# Minibinder design against MPN domain-containing protein

Target, MPN domain-containing protein: MTHSTYRPLFIADSAGGYVEATHDQILSIASVVADLQYANGPTFTDPKLVRGYLSLKLRGRPNEVFMGLFLNSQNRLIEARELFQGTINAAAVYPREIARQALQLNAAGIIIAHNHPSGVPTPSQADNRVTKDLKEVLKFIDVVLLDHFVVGRHEIVSFAESGLL

Starting minibinder: GMSAAERVIELAEEAQDIFYDGIDELAPSGLSEEEIKERARERMKDKIEELEEVYGEAIDELDERRRQ

Here is the predicted structure of the unmutated complex.
């Protein structure tokens, strides 16, 4: 058995003391490290990097969440944003709002992603339609839809790799 | 190679893999959903410890980068 010389992480409690972070809290801290790593960071087009980032952000979320990863002309991450959250029947992706945010950020490209709470990452008919509609809207403002990822429990499916983009 | 921040991210992804593999393995056990999650969390222990060992270096690297 190896002994760690590094102490466990502690976080502040509501009473002003400290408690040992749970495993879930440590994974949430890793999500913050990912934001700090990729902001003003490397070219964000390597599928492995994007999948790792999305895994930290979307895997295991109990509700369906749509994210946009807005990229500059050098394909570096400007900002990641949660665009929509809700049930499938109530959730509508609004291309005009995504376009508004892309223009606000001066984005040259966007990667979109969402999770399936069921854990099965197979793109739905609605996912396909949203992707097609968004791609056309963004084309008019010279913003490239680079990919759409669907995050499941054990697998992340890429529209581009699947020939669906 | 790999920076300390990149190692933190990779270790967290590996911990998630262990957790969800555990969930799937224990699903037929008859245990409650909460008991299954607790046992799957226990399986992550070694990866979480590795992450904790690297975390300080990762924060130091990111702080240094921001000063530049």
């Amino acid at each position: 058995m190896t002994h760690s010389t590094y102490r466990p992480l502690f976080i502040a409690d509501s009473a002003g003391g400290y408690v040992e972070a749970t495993h879930d809290q440590i994974l949430s801290i890793a999500s913050v490290v990912a934001d700090l790593q990729y902001a003003n960071g490397p070219t964000f087009t390597d599928p492995k990097l994007v999948r790792g980032y999305l895994s930290l952000k979307l895997r295991g979320r109990p509700n369906e969440v749509f994210m946009g990863l807005f990229l500059n002309s050098q394909n570096r991450l400007i900002e990641a944003r949660e665009l929509f959250q809700g049930t499938i029947n109530a959730a509508a992706v609004y291309p005009r709002e995504i376009a508004r945010q892309a223009l606000q950020l001066n984005a040259a490209g966007i990667i979109i992603a969402h999770n399936h709470p069921s854990g099965v990452p197979t793109p739905s008919q609605a996912d396909n339609r949203v992707t097609k509609d968004l791609k056309e809207v963004l084309k008019f403002i010279d913003v490239v839809l680079l990919d759409h990822f669907v995050v499941g429990r054990h697998e992340i499916v890429s529209f581009a790799e699947s020939g669906l983009l | 190679g790999m920076s300390a921040a990149e190692r933190v991210i990779e270790l967290a992804e590996e911990a998630q893999d262990i957790f969800y593999d555990g969930i799937d393995e224990l699903a037929p056990s008859g245990l409650s959903e909460e008991e299954i999650k607790e046992r799957a969390r226990e399986r992550m222990k070694d990866k979480i410890e590795e992450l904790e060992e690297v975390y300080g270096e990762a924060i130091d690297e990111l702080d240094e980068r921001r000063r530049q």

The effects of each sequence change, like the structures themselves, were computed rather than measured.

## Round 1

In the modelled complex, Met44Arg bound more favorably than the starting design. On binder helix 2, methionine had rested against target His23 and Leu27. Arginine traded those contacts for a salt bridge to target Asp24, suggesting that charge pairing was worth more here than the nonpolar contact. Binder Glu13 also reached target Gly52. The variant became the template, the best design so far and the basis for further replacements.

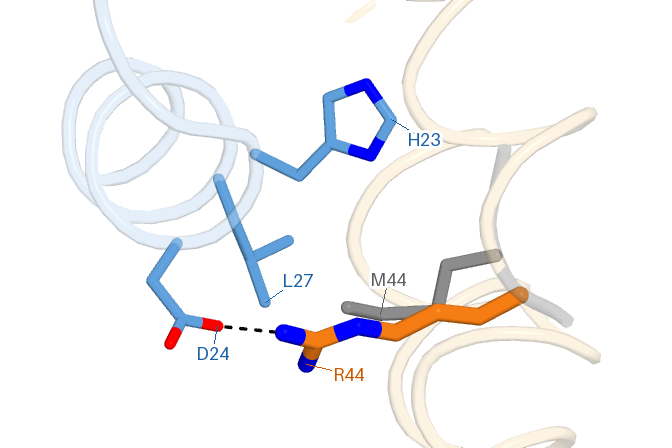
Met44Arg beside target His23, Asp24 and Leu27, with the old side chain gray, the new one orange and target residues blue. Only one of the repeated predictions is pictured each time, with dashes for its possible hydrogen bonds; the description keeps to bonds found in a majority of the models.

## Round 2

Tyr20Arg/Glu57Ile was predicted to be strongly destabilizing for binding and was discarded. The variant could not be placed reliably on the target. In the template, Tyr20 on helix 1 lay against target Arg59 and Arg153, while Glu57 on helix 2 had no lasting contact. A third arginine between two others may have been repelled, although neither replacement was tested alone.

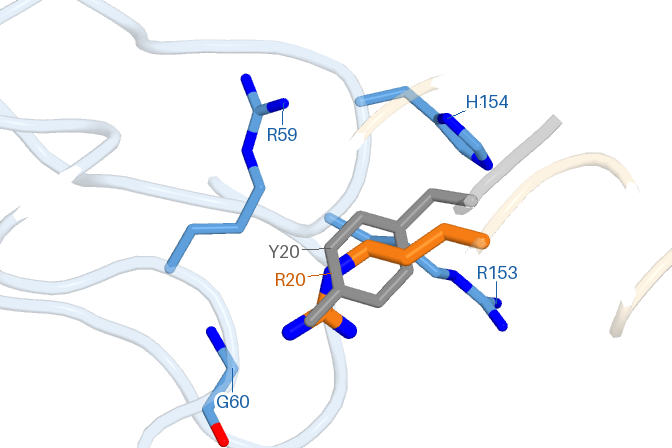
Tyr20Arg with target Arg59, Arg153 and His154.

## Round 3

Against the target, Leu62Met was predicted to perform far worse than the template. Leucine, late in binder helix 2, had met target Leu36 and Gln37, whereas methionine only grazed target Val33. Hydrogen bonds from binder Gln16 to target Ser55 and from binder Arg65 to the target Gln37 backbone also disappeared. The branched leucine, which was retained, may have seated this end of the helix better.

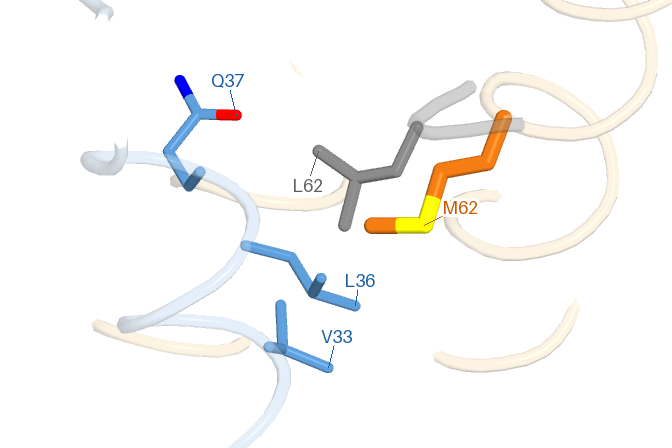
Leu62Met with target Val33, Leu36 and Gln37.

## Round 4

The prediction classed Glu13Met/Ile48Val/Tyr55Ile as affinity-enhancing, and it became the template. On binder helix 1, Met13 touched target Gly52 as glutamate had. On helix 2, Val48 preserved the contacts with target His23, Ile26 and Leu27, while Ile55 kept target Leu9 and Ile29 and added Ile26. Binder Leu51 gained target Ile26 and Ala30, though binder Leu62 lost target Gln37. Smaller aliphatic side chains may have fitted this hydrophobic surface more closely, but no single replacement could be credited.

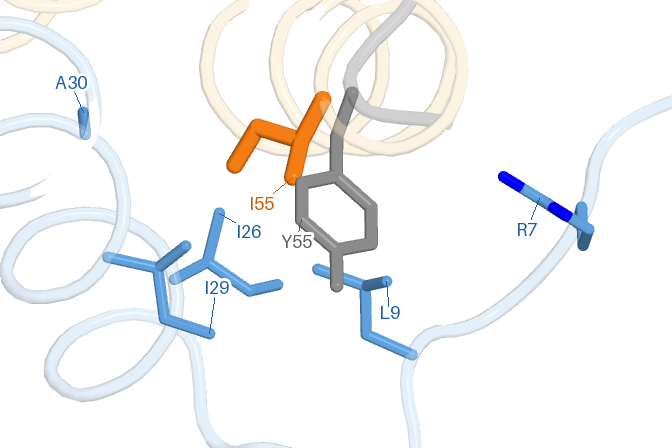
Tyr55Ile with target Leu9, Ile26, Ile29 and Ala30.

## Round 5

Ile59Tyr brought neither gain nor loss in predicted binding. Isoleucine on binder helix 2 had only brushed target Ile29, while tyrosine spread across target Ile29, Val33 and Leu36. Binder Ile55 meanwhile lost target Ile26, which may have offset the wider coverage. The template kept Ile59.

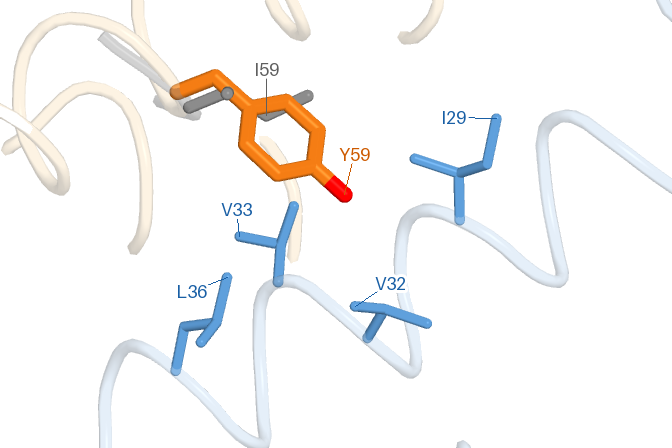
Ile59Tyr with target Ile29, Val32, Val33 and Leu36.

## Round 6

In the computed complex, Tyr20His/Arg66Tyr bound less favorably than the template and was set aside. Binder His20 still lay against target Arg59 and Arg153. Near the end of helix 2, Tyr66 formed a hydrogen bond to the backbone of target Leu36, which arginine had scarcely reached. These contacts did not explain the decline, though histidine's smaller ring may have offered the two target arginines less surface.

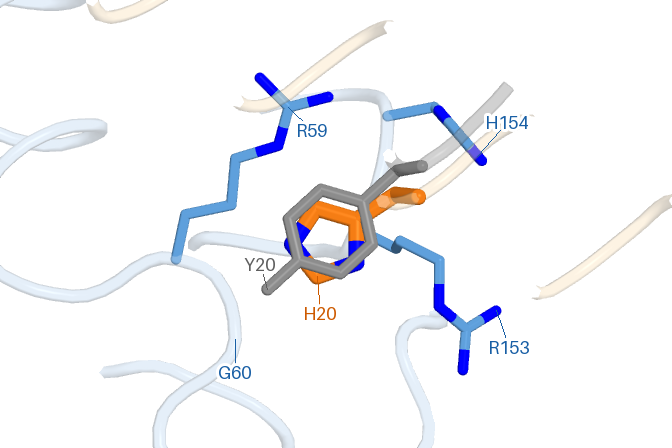
Tyr20His with target Arg59, Arg153 and His154.

## Round 7

The computed verdict on Ile9Trp/Met13Thr/Glu49Ser was strongly destabilizing for binding, so the template stood. No dependable arrangement of the complex emerged. On binder helix 1, Ile9 had nestled among target Ala34, Gln37, Tyr38 and Leu56, with Met13 against target Gly52. On helix 2, Glu49 had touched target Tyr6. Tryptophan was plausibly too bulky for its site, but the other replacements could also have contributed.

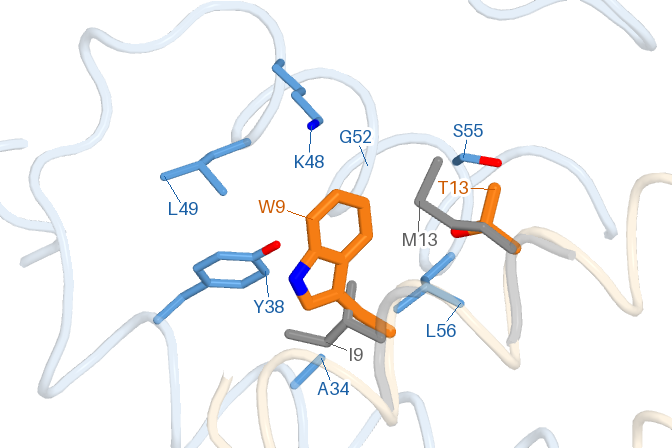
Ile9Trp/Met13Thr with target Ala34, Tyr38, Gly52 and Leu56.

## Round 8

Lys45Tyr/Val48Leu performed worse than the template in the prediction and was not kept. On binder helix 2, Tyr45 met target His23 as lysine had, while Leu48 held target His23 and Leu27 but lost Ile26. Binder Glu6, Glu10 and Ala12 gained contacts with target Leu49, Lys48 and Leu56, respectively. These gains apparently did not make up for a poorer fit along helix 2.

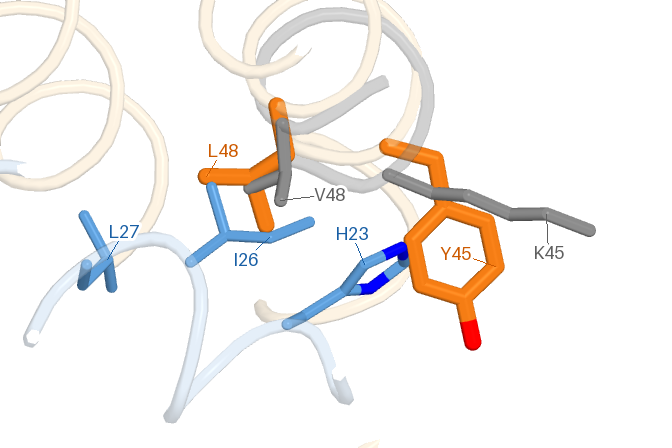
Lys45Tyr/Val48Leu with target His23, Ile26 and Leu27.

## Round 9

Glu6Asp/Glu10Leu was predicted to be affinity-enhancing and became the template. Early in binder helix 1, Glu6 had only skimmed target Gln37. The shorter aspartate hydrogen-bonded to target Gln37 and Tyr38 and touched Leu49. Binder Glu10 had lacked a steady partner, whereas leucine lay against target Lys48 and Leu49.

Binder Ser3 also gained a hydrogen bond to target Gln37, and binder Ala12 and Met13 reached target Leu56 and Ser55, respectively. Better polar geometry and added nonpolar cover may both have helped, but their shares were not separated.

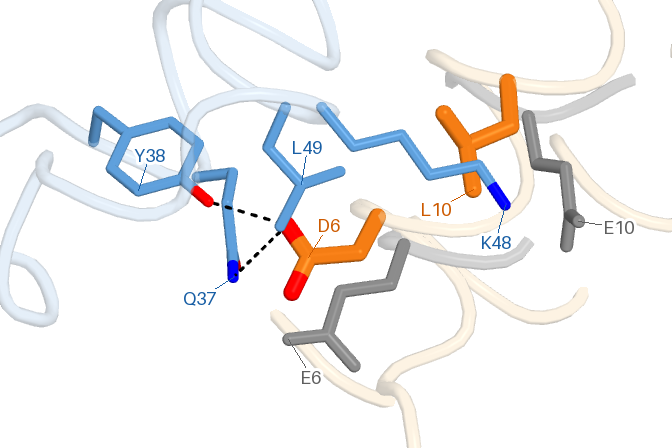
Glu6Asp/Glu10Leu with target Gln37, Tyr38, Lys48 and Leu49.

## Round 10

Arg44Phe/Leu62Met was dropped for weaker predicted binding. Binder Phe44 touched target His23 but could not supply the salt bridge to target Asp24. Binder Met62 reached target Val33, Leu36 and Gln37, where leucine had met only Leu36. Losses elsewhere included the hydrogen bond from binder Glu52 to target Tyr6. The missing charge pair was a plausible cause, although Leu62Met had also fared badly alone.

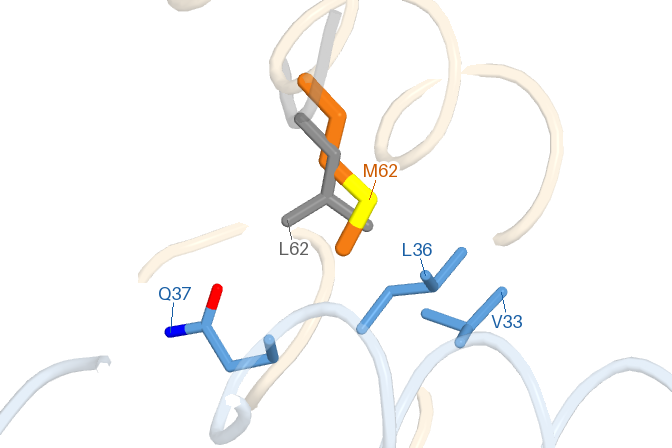
Leu62Met with target Val33, Leu36 and Gln37.

## Round 11

As modelled, Ala12Ile/Val48Tyr bound far less favorably than the template, which was retained. On binder helix 1, Ile12 added target Leu27 and Ala30 to alanine's contact with Leu56. Binder Tyr48 met target His23 and Ile26, as valine had. However, the binder's Arg44 salt bridge broke, its Ile9 lost target Leu56, and its Lys45 lost target His23. The extra bulk may have pushed neighboring side chains off their partners.

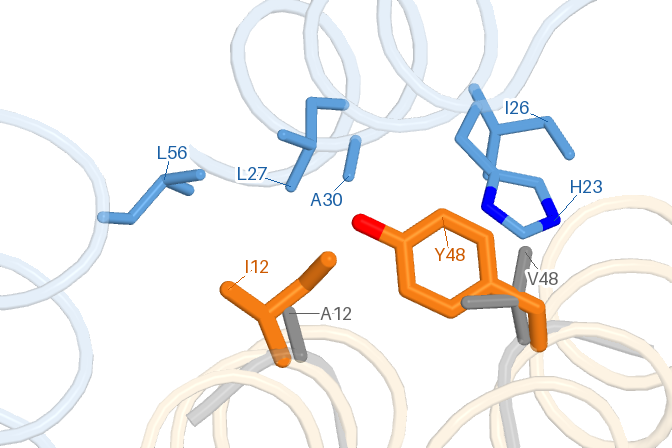
Ala12Ile/Val48Tyr with target His23, Ile26, Leu27, Ala30 and Leu56.

## Round 12

The predicted verdict on Arg44Met/Glu52Arg was neutral for binding, and the template stayed. Binder Met44 touched target His23 in place of the salt bridge to target Asp24. On helix 2, Glu52 had hydrogen-bonded to Tyr6 and the Leu9 backbone in a target loop. Arginine gave up those bonds, stayed against target Ile26 and paired with target Glu20. The new salt bridge may have compensated for the losses.

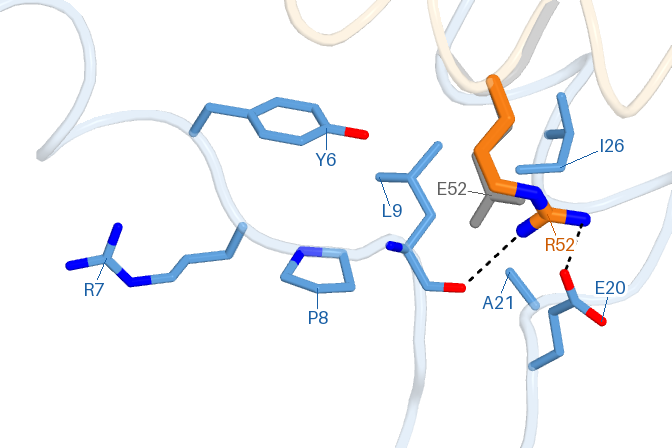
Glu52Arg with target Tyr6, Leu9, Glu20 and Ile26.

## Round 13

Against the target, Gln16Pro/Glu52Gln was computed to perform far worse than the template and was discarded. Binder Gln16 had hydrogen-bonded to the side chain and backbone of target Ser55, whereas proline merely touched target Arg59 and His154. Binder Gln52 kept the bond to the target Leu9 backbone but lost target Tyr6 and Pro8. Proline lacks a backbone amide hydrogen and may have distorted helix 1, consistent with the backbone of binder Ala12 and Met13 now bonding to target Arg59.

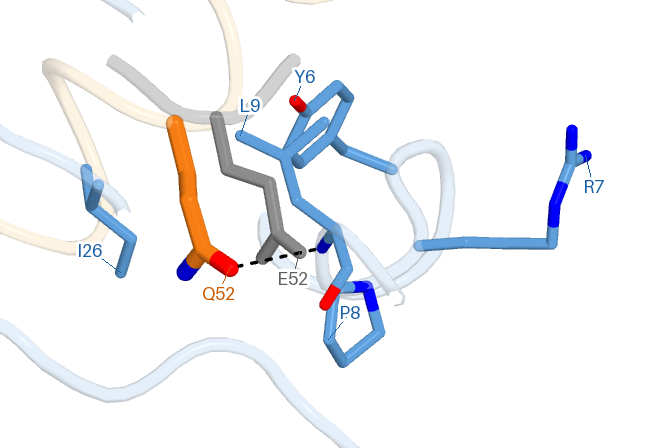
Glu52Gln with target Tyr6, Pro8, Leu9 and Ile26.

## Round 14

The prediction classed Arg65His as affinity-reducing. Near the end of binder helix 2, arginine had hydrogen-bonded to the backbone of target Leu36 and Gln37 and to the Gln37 side chain. Histidine made no lasting contact, and binder Asp6 also lost its bond to target Gln37. The site probably relied on arginine's reach and multiple hydrogen-bond donors. Arg65 was retained.

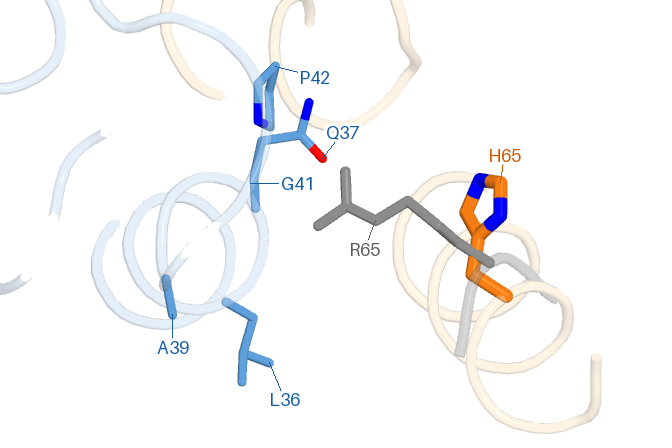
Arg65His with target Leu36, Gln37 and Ala39.

## Round 15

Asp17Glu gave no clear gain or loss in computed binding. Both acids formed a salt bridge from binder helix 1 to target Arg59, suggesting that charge mattered more here than length. Binder Ile55 lost target Ile26 without evident cost. The template kept Asp17.

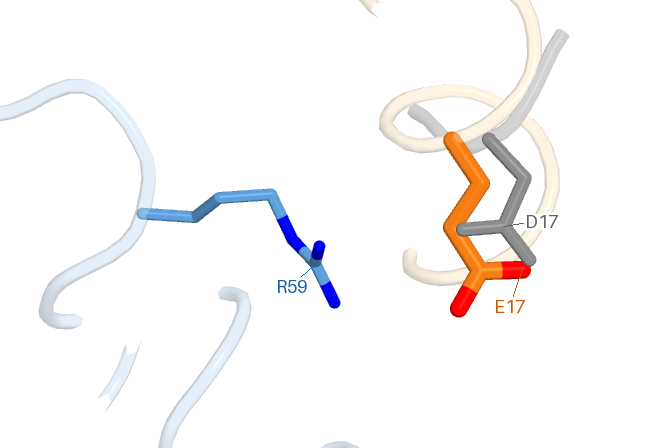
Asp17Glu with target Arg59.

## Round 16

Ala12Pro/Gln16Lys/Arg65Asn was modelled as binding far less favorably than the template and was set aside. Its position on the target was too uncertain to assign contacts. Previously, binder Ala12 had touched target Leu56, while binder Gln16 bonded to target Ser55 and binder Arg65 to target Leu36 and Gln37. A proline within helix 1 and changes to both polar anchors were all plausible causes.

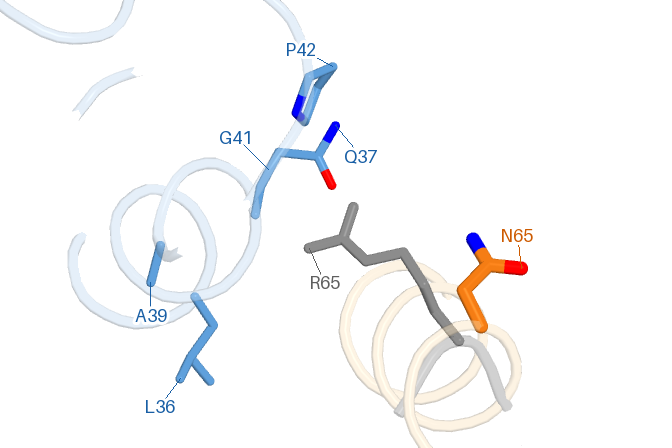
Arg65Asn, laid onto the template's pose, with target Leu36, Gln37 and Ala39.

## Round 17

Ile9Leu was predicted to be strongly destabilizing for binding. Leucine kept target Tyr38, Leu49 and Gly52, but exchanged Ala34 and Leu56 for Tyr53. Binder Ser3 and Asp6 lost their hydrogen bonds to target Gln37, and binder Val8 lost target Val33. New salt bridges from binder Arg41 and Asp60 to target Asp24 and Arg7 did not compensate. Since the two side chains are isomers, the pocket appeared sensitive to branching. Ile9 was retained.

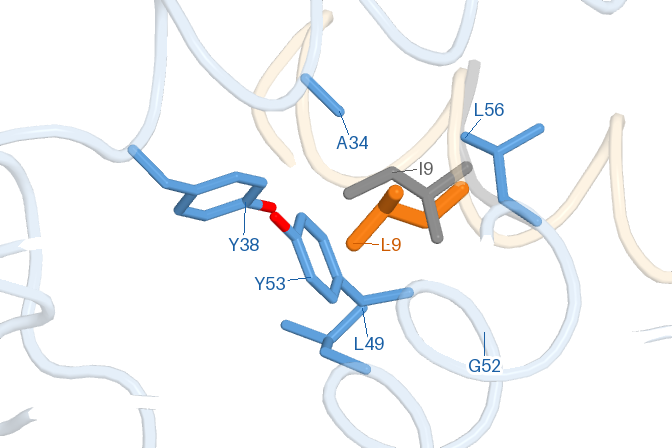
Ile9Leu with target Ala34, Tyr38, Leu49, Gly52, Tyr53 and Leu56.

## Round 18

Val8Ala/Gln16Leu was predicted to perform on par with the template and was not adopted. On binder helix 1, Val8 had met target Ala30 and Val33, whereas alanine only grazed Val33. Binder Leu16 lay against target Ser55 and Arg59 without glutamine's hydrogen bonds. Nonpolar contact may have substituted for those bonds, or the two replacements may have offset each other.

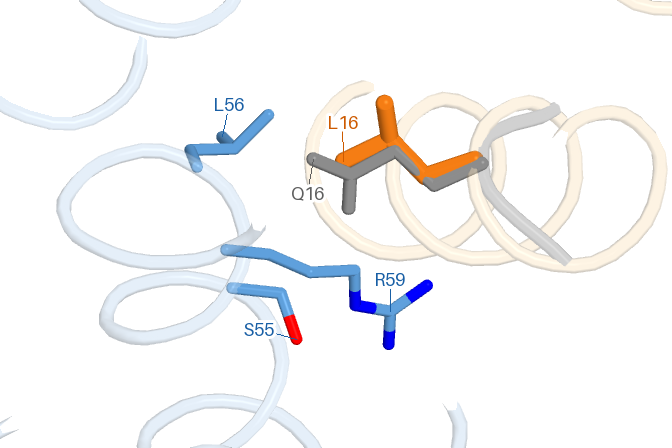
Gln16Leu with target Ser55, Leu56 and Arg59.

## Final design

The best design was the template from round 9, carrying Glu6Asp/Glu10Leu/Glu13Met/Met44Arg/Ile48Val/Tyr55Ile. Its predicted binding was far better than that of the starting design, and its interface was modelled with confidence.

Final sequence: GMSAADRVILLAMEAQDIFYDGIDELAPSGLSEEEIKERARERRKDKVEELEEVIGEAIDELDERRRQ

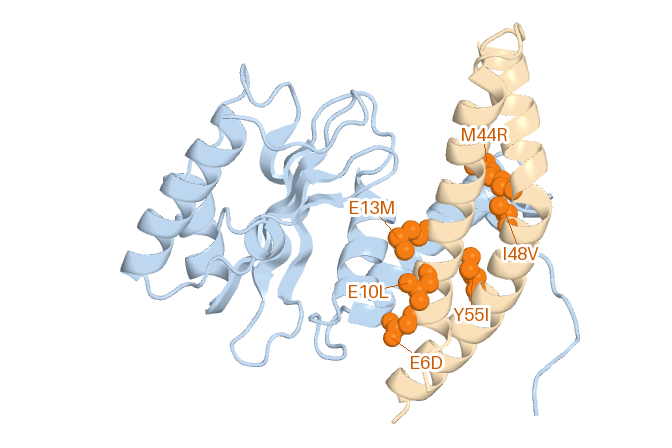
The whole final complex, with the target pale blue, the binder pale orange and side chains that differ from the start as orange spheres.

## What the target wants from a binder

On binder helix 1, the predictions favored isoleucine at position 9, in the pocket between target Ala34, Tyr38, Leu49, Gly52 and Leu56. They also favored the combination of a short acid at 6, facing target Gln37 and Tyr38, and leucine at 10, over target Lys48 and Leu49. The basic patch around target Arg59 and Arg153 accepted either acid at binder position 17 and appeared to prefer tyrosine at 20. Binder Asp24 paired with target Arg153 but was never varied.

On helix 2, the predictions favored arginine at 44, opposite target Asp24, and compact aliphatic residues at 48 and 55 around target Ile26, although that pair arrived together with binder Met13. Leucine at 62 and arginine at 65 suited target Leu36 and Gln37. Binder Gln16 and Glu52 supplied hydrogen bonds, yet each was replaced in a double variant without net predicted loss.

The predictions disfavored variants with proline in helix 1, tryptophan or leucine at 9, added bulk at 12 and 48, methionine at 62, or shorter side chains at 65. Several of these were tested only in combination. Extra contacts alone did not ensure better predicted binding, particularly when established ones were lost elsewhere.